Biochemist: What is the target, and where does the binder sit?

Structural biologist: It is an RNA-binding protein from Kocuria, or possibly one domain of it. A nanobody is modelled against its strands and adjoining loops, where exposed leucines and valines are bordered by charged residues. Every structure and binding change here is a computational prediction, unconfirmed by measurement.

Biochemist: The target sequence is: MDQGVRSAEFGPPGPLRNRLVLLILRGQKTATSSLVSDYDVEGEPLPEPGELELLLNSNDRGVAVLETIAVTIVPLSDIPWSHVVAEGEGHTSLTDWRRDHEEYWAAHSPAGQLDDSTPVVMQEFRVVERLVAD

The starting nanobody is: EVQLVESGGGLVQPGGSLTLSCAASGSTISNYYMAWYRQAPGKKRELVAGISISGDTRYMDSVKGRFTISRDNAKNSVYLQMNSLRAEDTAVYYCTALDLSRRRRLLRDYWGQGTLVTVSS

In silico complex, binder last:
Amino acid sequence: MDQGVRSAEFGPPGPLRNRLVLLILRGQKTATSSLVSDYDVEGEPLPEPGELELLLNSNDRGVAVLETIAVTIVPLSDIPWSHVVAEGEGHTSLTDWRRDHEEYWAAHSPAGQLDDSTPVVMQEFRVVERLVAD
Amino acid sequence: EVQLVESGGGLVQPGGSLTLSCAASGSTISNYYMAWYRQAPGKKRELVAGISISGDTRYMDSVKGRFTISRDNAKNSVYLQMNSLRAEDTAVYYCTALDLSRRRRLLRDYWGQGTLVTVSS
Repeated sequence: MDQGVRSAEFGPPGPLRNRLVLLILRGQKTATSSLVSDYDVEGEPLPEPGELELLLNSNDRGVAVLETIAVTIVPLSDIPWSHVVAEGEGHTSLTDWRRDHEEYWAAHSPAGQLDDSTPVVMQEFRVVERLVAD
Repeated sequence: EVQLVESGGGLVQPGGSLTLSCAASGSTISNYYMAWYRQAPGKKRELVAGISISGDTRYMDSVKGRFTISRDNAKNSVYLQMNSLRAEDTAVYYCTALDLSRRRRLLRDYWGQGTLVTVSS
């Protein structure tokens, strides 16, 4: 169901979100990964190309408008290196990327143990408007 | 609250040109991110072009170099100049406005009723 413009929240408020927001605003981070199961649990539709979202900082304030460029679902084992590079978070290998993401998801997702077949949403985006936080 | 009315759609031959207009009323558009979306039957809605409050533009790849979005805040209007039209440009085109004056969680967006563009020989 269409609900207007939803918020984009990267990680929990605090240091992680602050870092990810900074990377997005600098144009270094242009992609993100999420679990399909997280969308199911939240009762939210997957993102679609052309969708606009409001990027929130750790104070729940909008700092940018993001446009979704592409959405692809792949098994966790199939995450390509080009996606890891586009995430812009500094990982130097797929192994490091996967370890960090599995640790993050274990701590923050109800999905439990992940495996190679776990469906992952790869979302590419760009910043289309930068905002002064009010 | 803003109301948006599109005009300028119609039937055009491949290679032809059309200019779509979007007249806004109820609020000035100076603090709105303005965009054109399109939707062909059986297809997902696509973001064709957008223009920021500062005038920066973006386009979907297949229309770059052929389409130009512009805004005229004095006339409270947004335009889409479409050149070198192709059959795959056939769709209903929607003008949209995203209110950037308040930037907490729930942004208001507004949509026109759409104008049909048909490109066929």

Numbering runs sequentially along each chain, without an antibody scheme. What happens with binder substitutions Arg58→Asn and Arg103→Ser?

Structural biologist: Predicted binding is weaker. In the parent sequence, meaning the best so far, CDR2's Arg58 forms a salt bridge with target Glu67, while CDR3's Arg103 touches target Gly62, Leu131 and Val132. Neutral asparagine cannot keep that bridge, a possible cause, but the variant has no reliable pose to inspect.

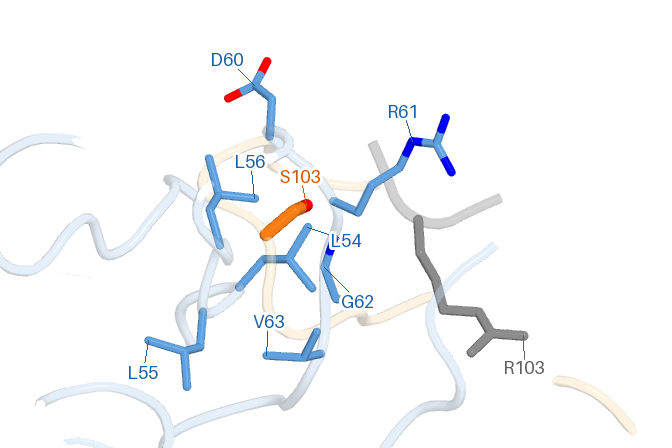
Arg103→Ser overlaid on the parent pose, with the old side chain gray, the new orange, and target residues including Arg61 and Gly62 blue. The close-ups each come from a single predicted structure, whose polar contacts are dashed; only those that persist from model to model count as bonds in the text.

Biochemist: What about Leu98→Glu with Asp109→Ser?

Structural biologist: The pair is predicted to be strongly deleterious. Both original CDR3 residues rest against target Val5, and Leu98 also meets target Val65. The new contacts are uncertain, but burying a charge between valines is probably costly.

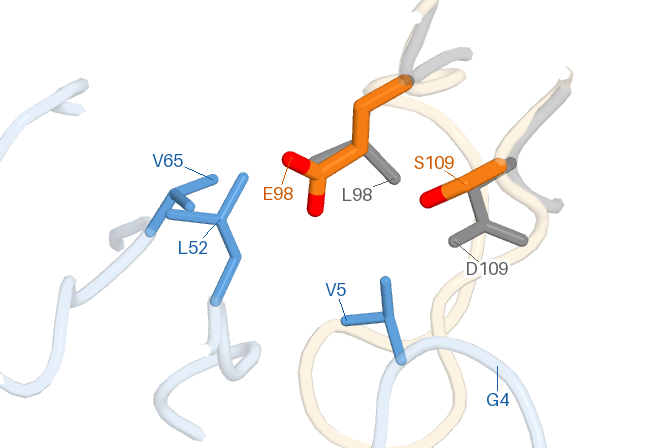
Leu98→Glu and Asp109→Ser overlaid near target Gly4, Val5 and Val65.

Biochemist: And Tyr33→Arg with Arg58→Asn?

Structural biologist: They are expected to hurt badly, leaving no dependable pose. CDR1's Tyr33 lies against target Leu52, Val128 and Glu129. Arginine may suit that largely nonpolar patch poorly, and the neighbouring target Glu67 loses its charged partner too.

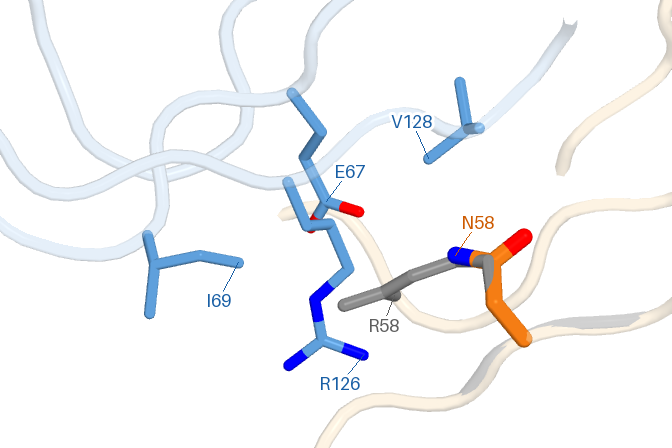
Arg58→Asn overlaid near target Glu67 and Arg126.

Biochemist: How do Ser52→Tyr and Ile53→His fare?

Structural biologist: Predicted binding is much weaker. In CDR2, Ser52 grazes target Val128 and Glu129, while Ile53 holds Glu129 through packing and a backbone hydrogen bond. Two rings might crowd this spot, though their placement is unresolved.

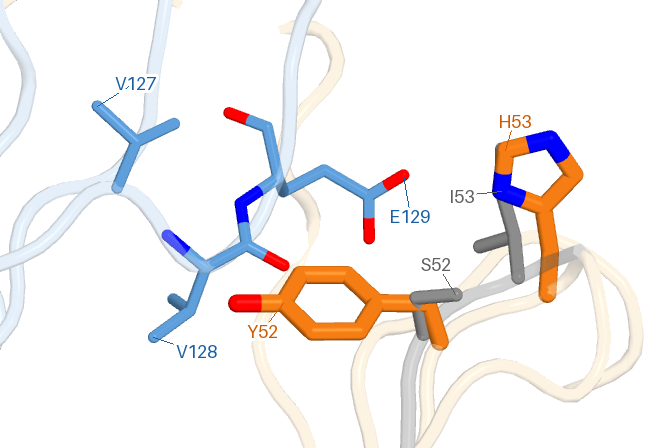
Ser52→Tyr and Ile53→His overlaid near target Val128 and Glu129.

Biochemist: What of Arg58→Tyr with Asp109→Gly?

Structural biologist: They are predicted to impair binding severely, with no convincing complex. Tyrosine cannot form the salt bridge to target Glu67, and glycine may loosen CDR3 where it meets target Gly4 and Val5. Either could be responsible.

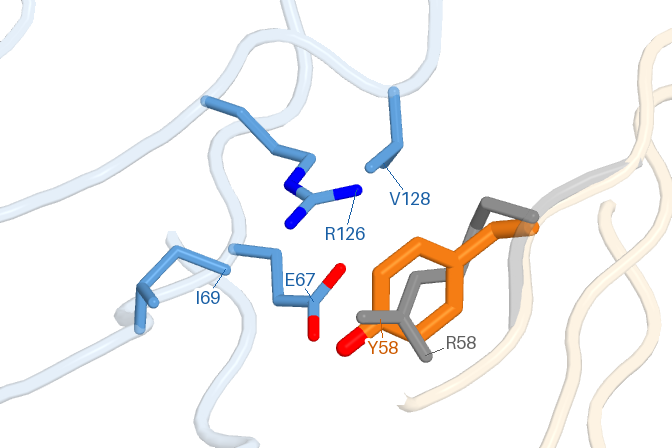
Arg58→Tyr overlaid near target Glu67 and Arg126.

Biochemist: Suppose Tyr33→Arg comes with Arg104→Glu?

Structural biologist: That is predicted to be strongly deleterious. Glutamate could relieve repulsion between CDR3's Arg104 and target Arg61, but the ring covering target Leu52 and Val128 disappears again. Without a trustworthy pose, blaming that loss remains an inference.

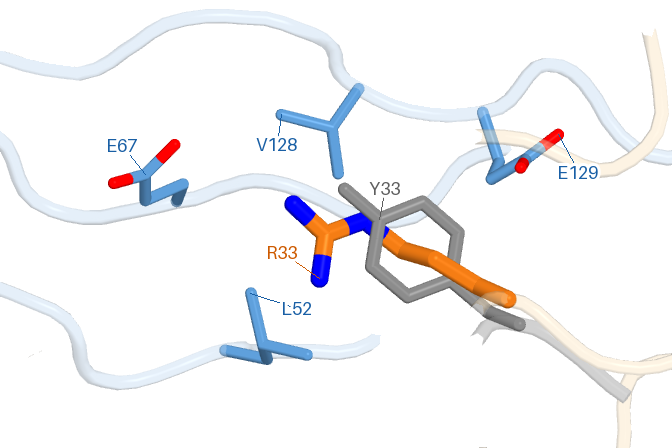
Tyr33→Arg beside target Leu52, Val128 and Glu129.

Biochemist: And Ile53→Phe with Leu98→Phe?

Structural biologist: Predicted binding is far weaker, and the docking is uncertain. Binder Ile53 sits against target Glu129, and binder Leu98 against target Val5 and Val65. Both positions stay hydrophobic, so size or shape is the likelier problem.

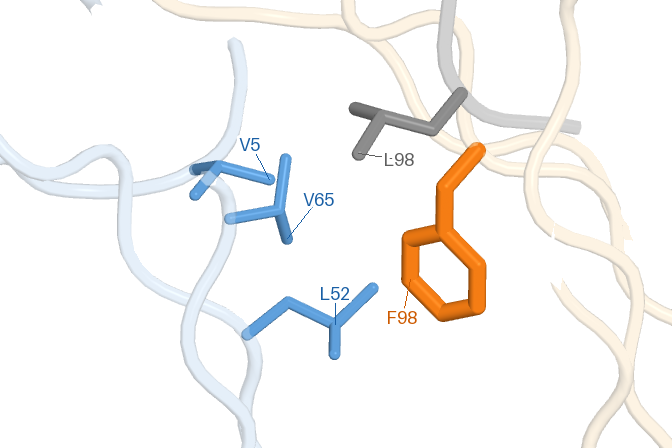
Leu98→Phe beside target Val5, Leu52 and Val65.

Biochemist: What do Ile53→Thr and Arg103→Ser do?

Structural biologist: They are predicted to improve binding, and this variant becomes the parent sequence. Thr53 keeps the packing and backbone bond to target Glu129 and adds another hydrogen bond, as suits a hydroxyl beside a carboxylate. Binder Ser52 also settles against Glu129.

Ser103 gives up arginine's contacts and only skims target Arg61 and Gly62. Binder Arg104 escapes the like charge of target Arg61, while binder Asp109 loses its packing with target Val5. Neither substitution earns sole credit, but since Ser103 is tolerated here, Arg58→Asn looks the likelier culprit in their earlier pairing.

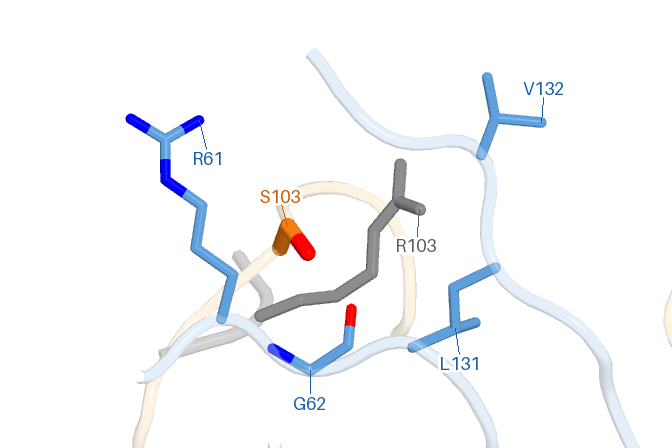
Arg103→Ser beside target Arg61, Gly62, Leu131 and Val132.

Biochemist: On that parent sequence, what about Thr28→Ser with Leu106→Phe?

Structural biologist: The pair is expected to hurt greatly. CDR1's Thr28 has no persistent target contact, and CDR3's Leu106 leans on target Gly4. The variant cannot be placed reliably, and these sparse contacts do not explain so large a drop.

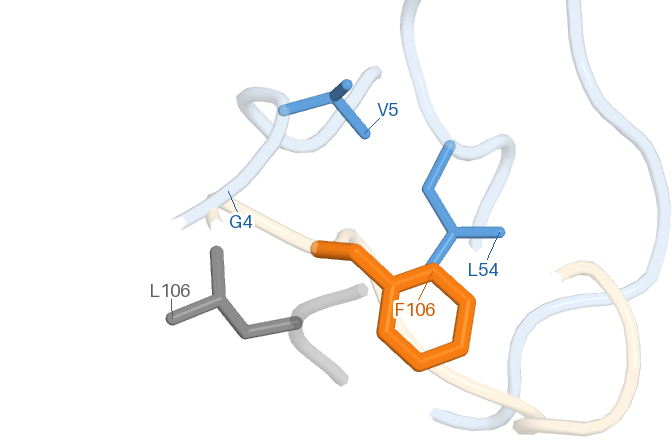
Leu106→Phe overlaid near target Gly4, Val5 and Leu54.

Biochemist: And Arg58→Asn with Leu107→Phe?

Structural biologist: Predicted binding is much weaker, with no settled pose. CDR3's Leu107 pairs its backbone with target Val5 and touches target Leu54. A ring might disturb that fit, but the bridge to target Glu67 is also forfeited.

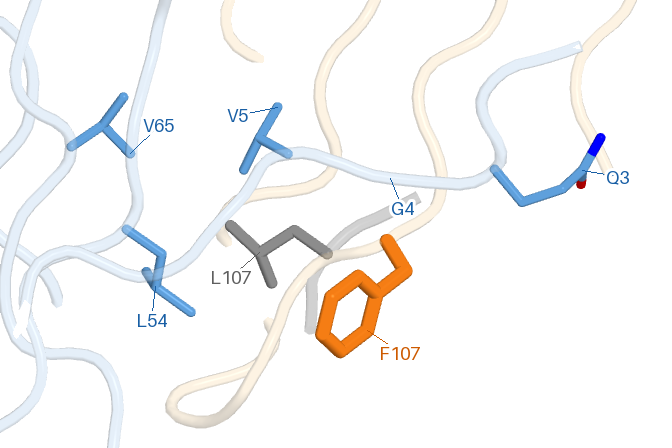
Leu107→Phe overlaid near target Val5 and Leu54.

Biochemist: How about Ser52→Tyr with Thr53→Val?

Structural biologist: That is predicted to be highly deleterious. Valine has threonine's shape but no hydroxyl to offer target Glu129, and tyrosine may again be too large beside that glutamate. The new arrangement is too uncertain to confirm either idea.

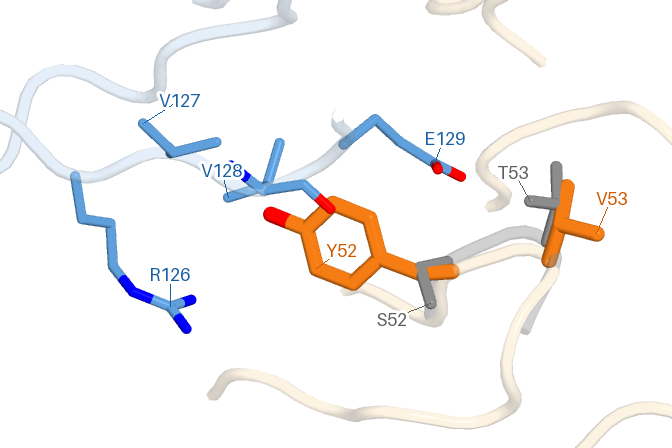
Ser52→Tyr and Thr53→Val overlaid near target Val128 and Glu129.

Biochemist: What follows from Leu107→Trp and Arg108→His?

Structural biologist: They are predicted to impair binding sharply, and no clear pose emerges. Binder Arg108 only brushes target Gly4, so suspicion falls more on tryptophan, whose bulk could disrupt leucine's contacts with target Val5 and Leu54.

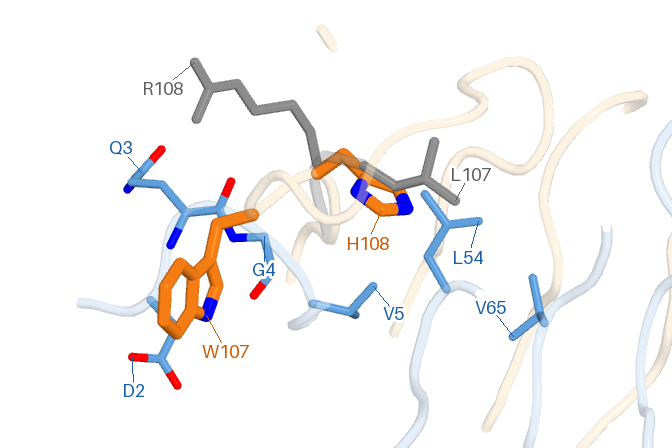
Leu107→Trp and Arg108→His overlaid near target Gly4, Val5 and Leu54.

Biochemist: And Leu98→Ile with Arg105→Trp?

Structural biologist: Predicted binding is far weaker. Isoleucine branches closer to the backbone and may fit target Val5 and Val65 less well. Tryptophan could displace the CDR3 segment where Arg105 makes a backbone hydrogen bond to target Ser7. No credible pose distinguishes these possibilities.

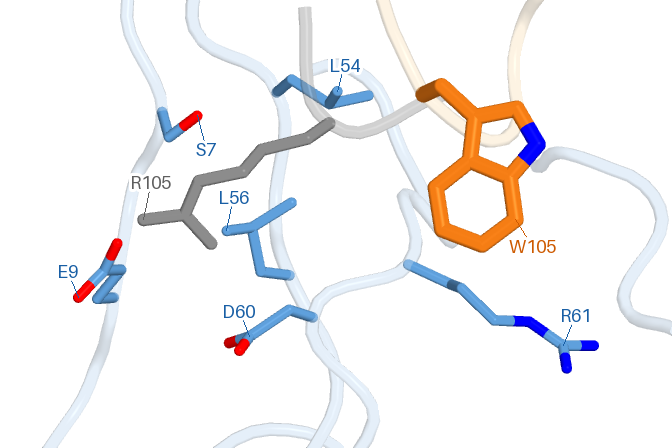
Arg105→Trp beside target Ser7, Glu9 and Asp60.

Biochemist: What about Thr53→Lys with Arg105→His?

Structural biologist: They are expected to hurt substantially. The original residues hydrogen-bond to target Glu129 and Ser7 respectively, and their replacements have no dependable placement. Lysine complements glutamate's charge, but may be too long to reproduce threonine's fit.

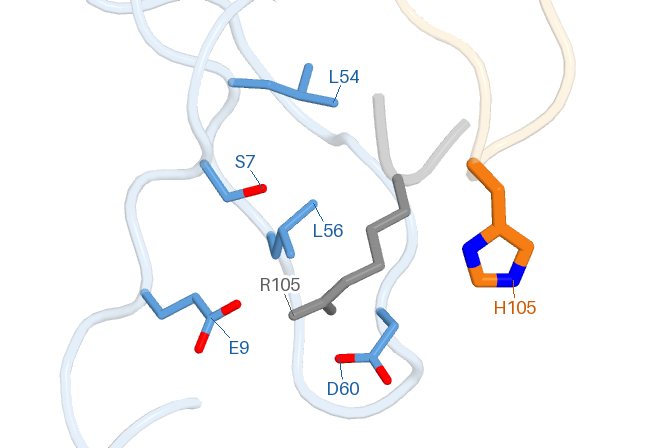
Arg105→His beside target Ser7, Glu9 and Asp60.

Biochemist: How do Thr28→Ser and Asp109→Gln compare?

Structural biologist: They are predicted to be strongly beneficial, and both enter the parent sequence. Binder position 28 still makes no steady contact. Where Asp109 only grazes the target's N-terminal strand, Gln109 forms a backbone-to-backbone hydrogen bond with target Gln3. Binder Arg108 gains a salt bridge to target Asp2, binder Tyr110 packs against that aspartate, and binder Trp111 pairs backbones with target Met1. The bridge from binder Lys44 to target Glu48 is lost.

Removing a negative charge near target Asp2 plausibly lets the strands pair, although Gln109 is never tested alone.

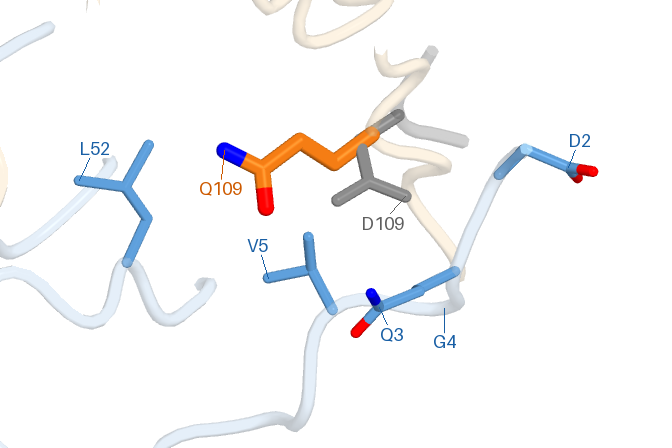
Asp109→Gln beside target Asp2, Gln3, Gly4 and Val5.

Biochemist: From there, what about Tyr33→Phe with Leu106→Phe?

Structural biologist: The pair is predicted to be neutral, so the parent sequence stays. Phe33 keeps the contacts with target Leu52, Val128 and Glu129, suggesting the ring matters more than the hydroxyl. Either residue at binder position 106 scarcely reaches target Leu54, and binder Lys44 regains its bridge. Ser28 and Phe106 are both present here, so their earlier predicted penalty apparently depends on context.

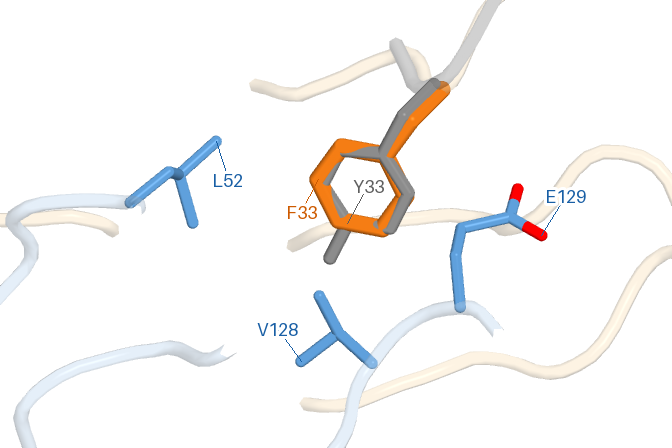
Tyr33→Phe beside target Leu52, Val128 and Glu129.

Biochemist: And Tyr33→Val with Arg105→Gln?

Structural biologist: Predicted binding is much weaker. Val33 still touches target Glu129 but loses Leu52 and Val128. Gln105 rests against target Arg61, giving up the salt bridge Arg105 makes with target Asp60 in this parent sequence. Binder Arg58 gains packing with target Arg126 and Val128, and binder Leu98 with target Leu52, apparently without compensating.

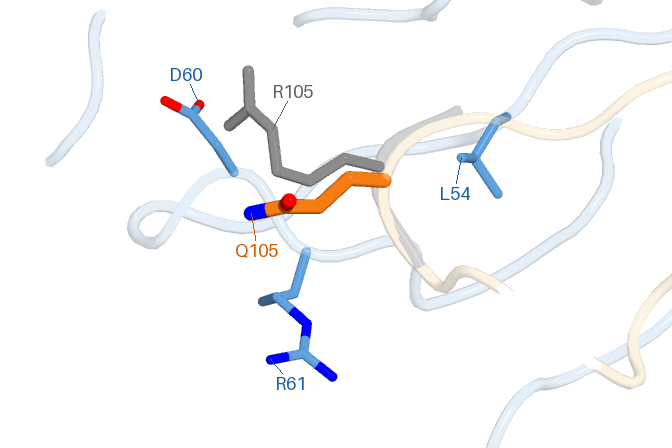
Arg105→Gln beside target Asp60 and Arg61.

Biochemist: What of Tyr33→Gln with Leu107→Arg?

Structural biologist: They are predicted to impair binding greatly, leaving the pose unresolved. Tyr33 covers target Leu52 and Val128, and Leu107 covers target Val5 and Leu54. Polar or charged replacements probably suit both hydrophobic patches poorly.

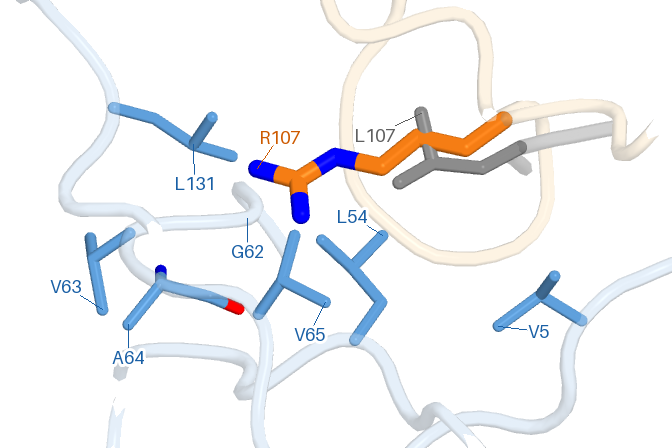
Leu107→Arg overlaid near target Val5, Leu54 and Val65.

Biochemist: Which variant is best overall?

Structural biologist: The one carrying Thr28→Ser, Ile53→Thr, Arg103→Ser and Asp109→Gln, whose predicted binding is far stronger than the starting nanobody's.

Its sequence is: EVQLVESGGGLVQPGGSLTLSCAASGSSISNYYMAWYRQAPGKKRELVAGISTSGDTRYMDSVKGRFTISRDNAKNSVYLQMNSLRAEDTAVYYCTALDLSRSRRLLRQYWGQGTLVTVSS

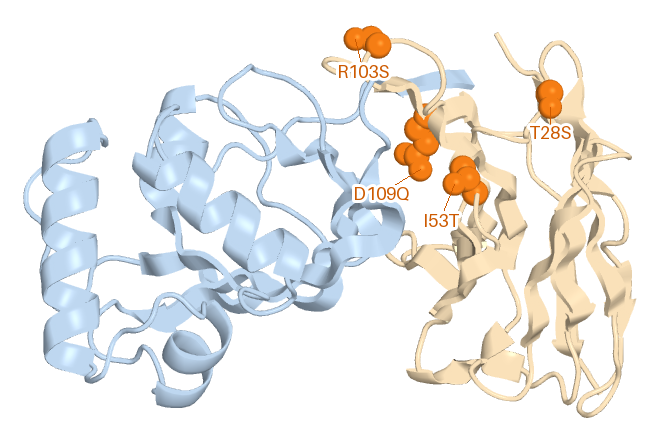
The whole final complex, with the target pale blue, the binder pale orange and side chains differing from the start as orange spheres.

Biochemist: So what does this target want from a binder?

Structural biologist: The predictions favor closely fitted hydrophobic contacts: an aromatic ring at binder position 33 over target Leu52 and Val128, and leucines at 98 and 107 against target Val5, Val65 and Leu54. Binder Leu100 and Arg104 cover target Leu131, while framework Tyr37 and Leu47 meet target Gly50.

Around that core, they favor small hydroxyl residues at binder positions 52 and 53 beside target Glu129, and arginines at 58 and 105 facing target Glu67 and Asp60. Neutral glutamine at binder position 109 accompanies backbone pairing along the target's N-terminus.

Because the substitutions come in pairs, these individual preferences are inferences. With that caution, the predictions argue against bulky residues at binder positions 52, 53, 98 and 107, charges on the hydrophobic patches, and losing the ring at 33 or the arginines at 58 and 105.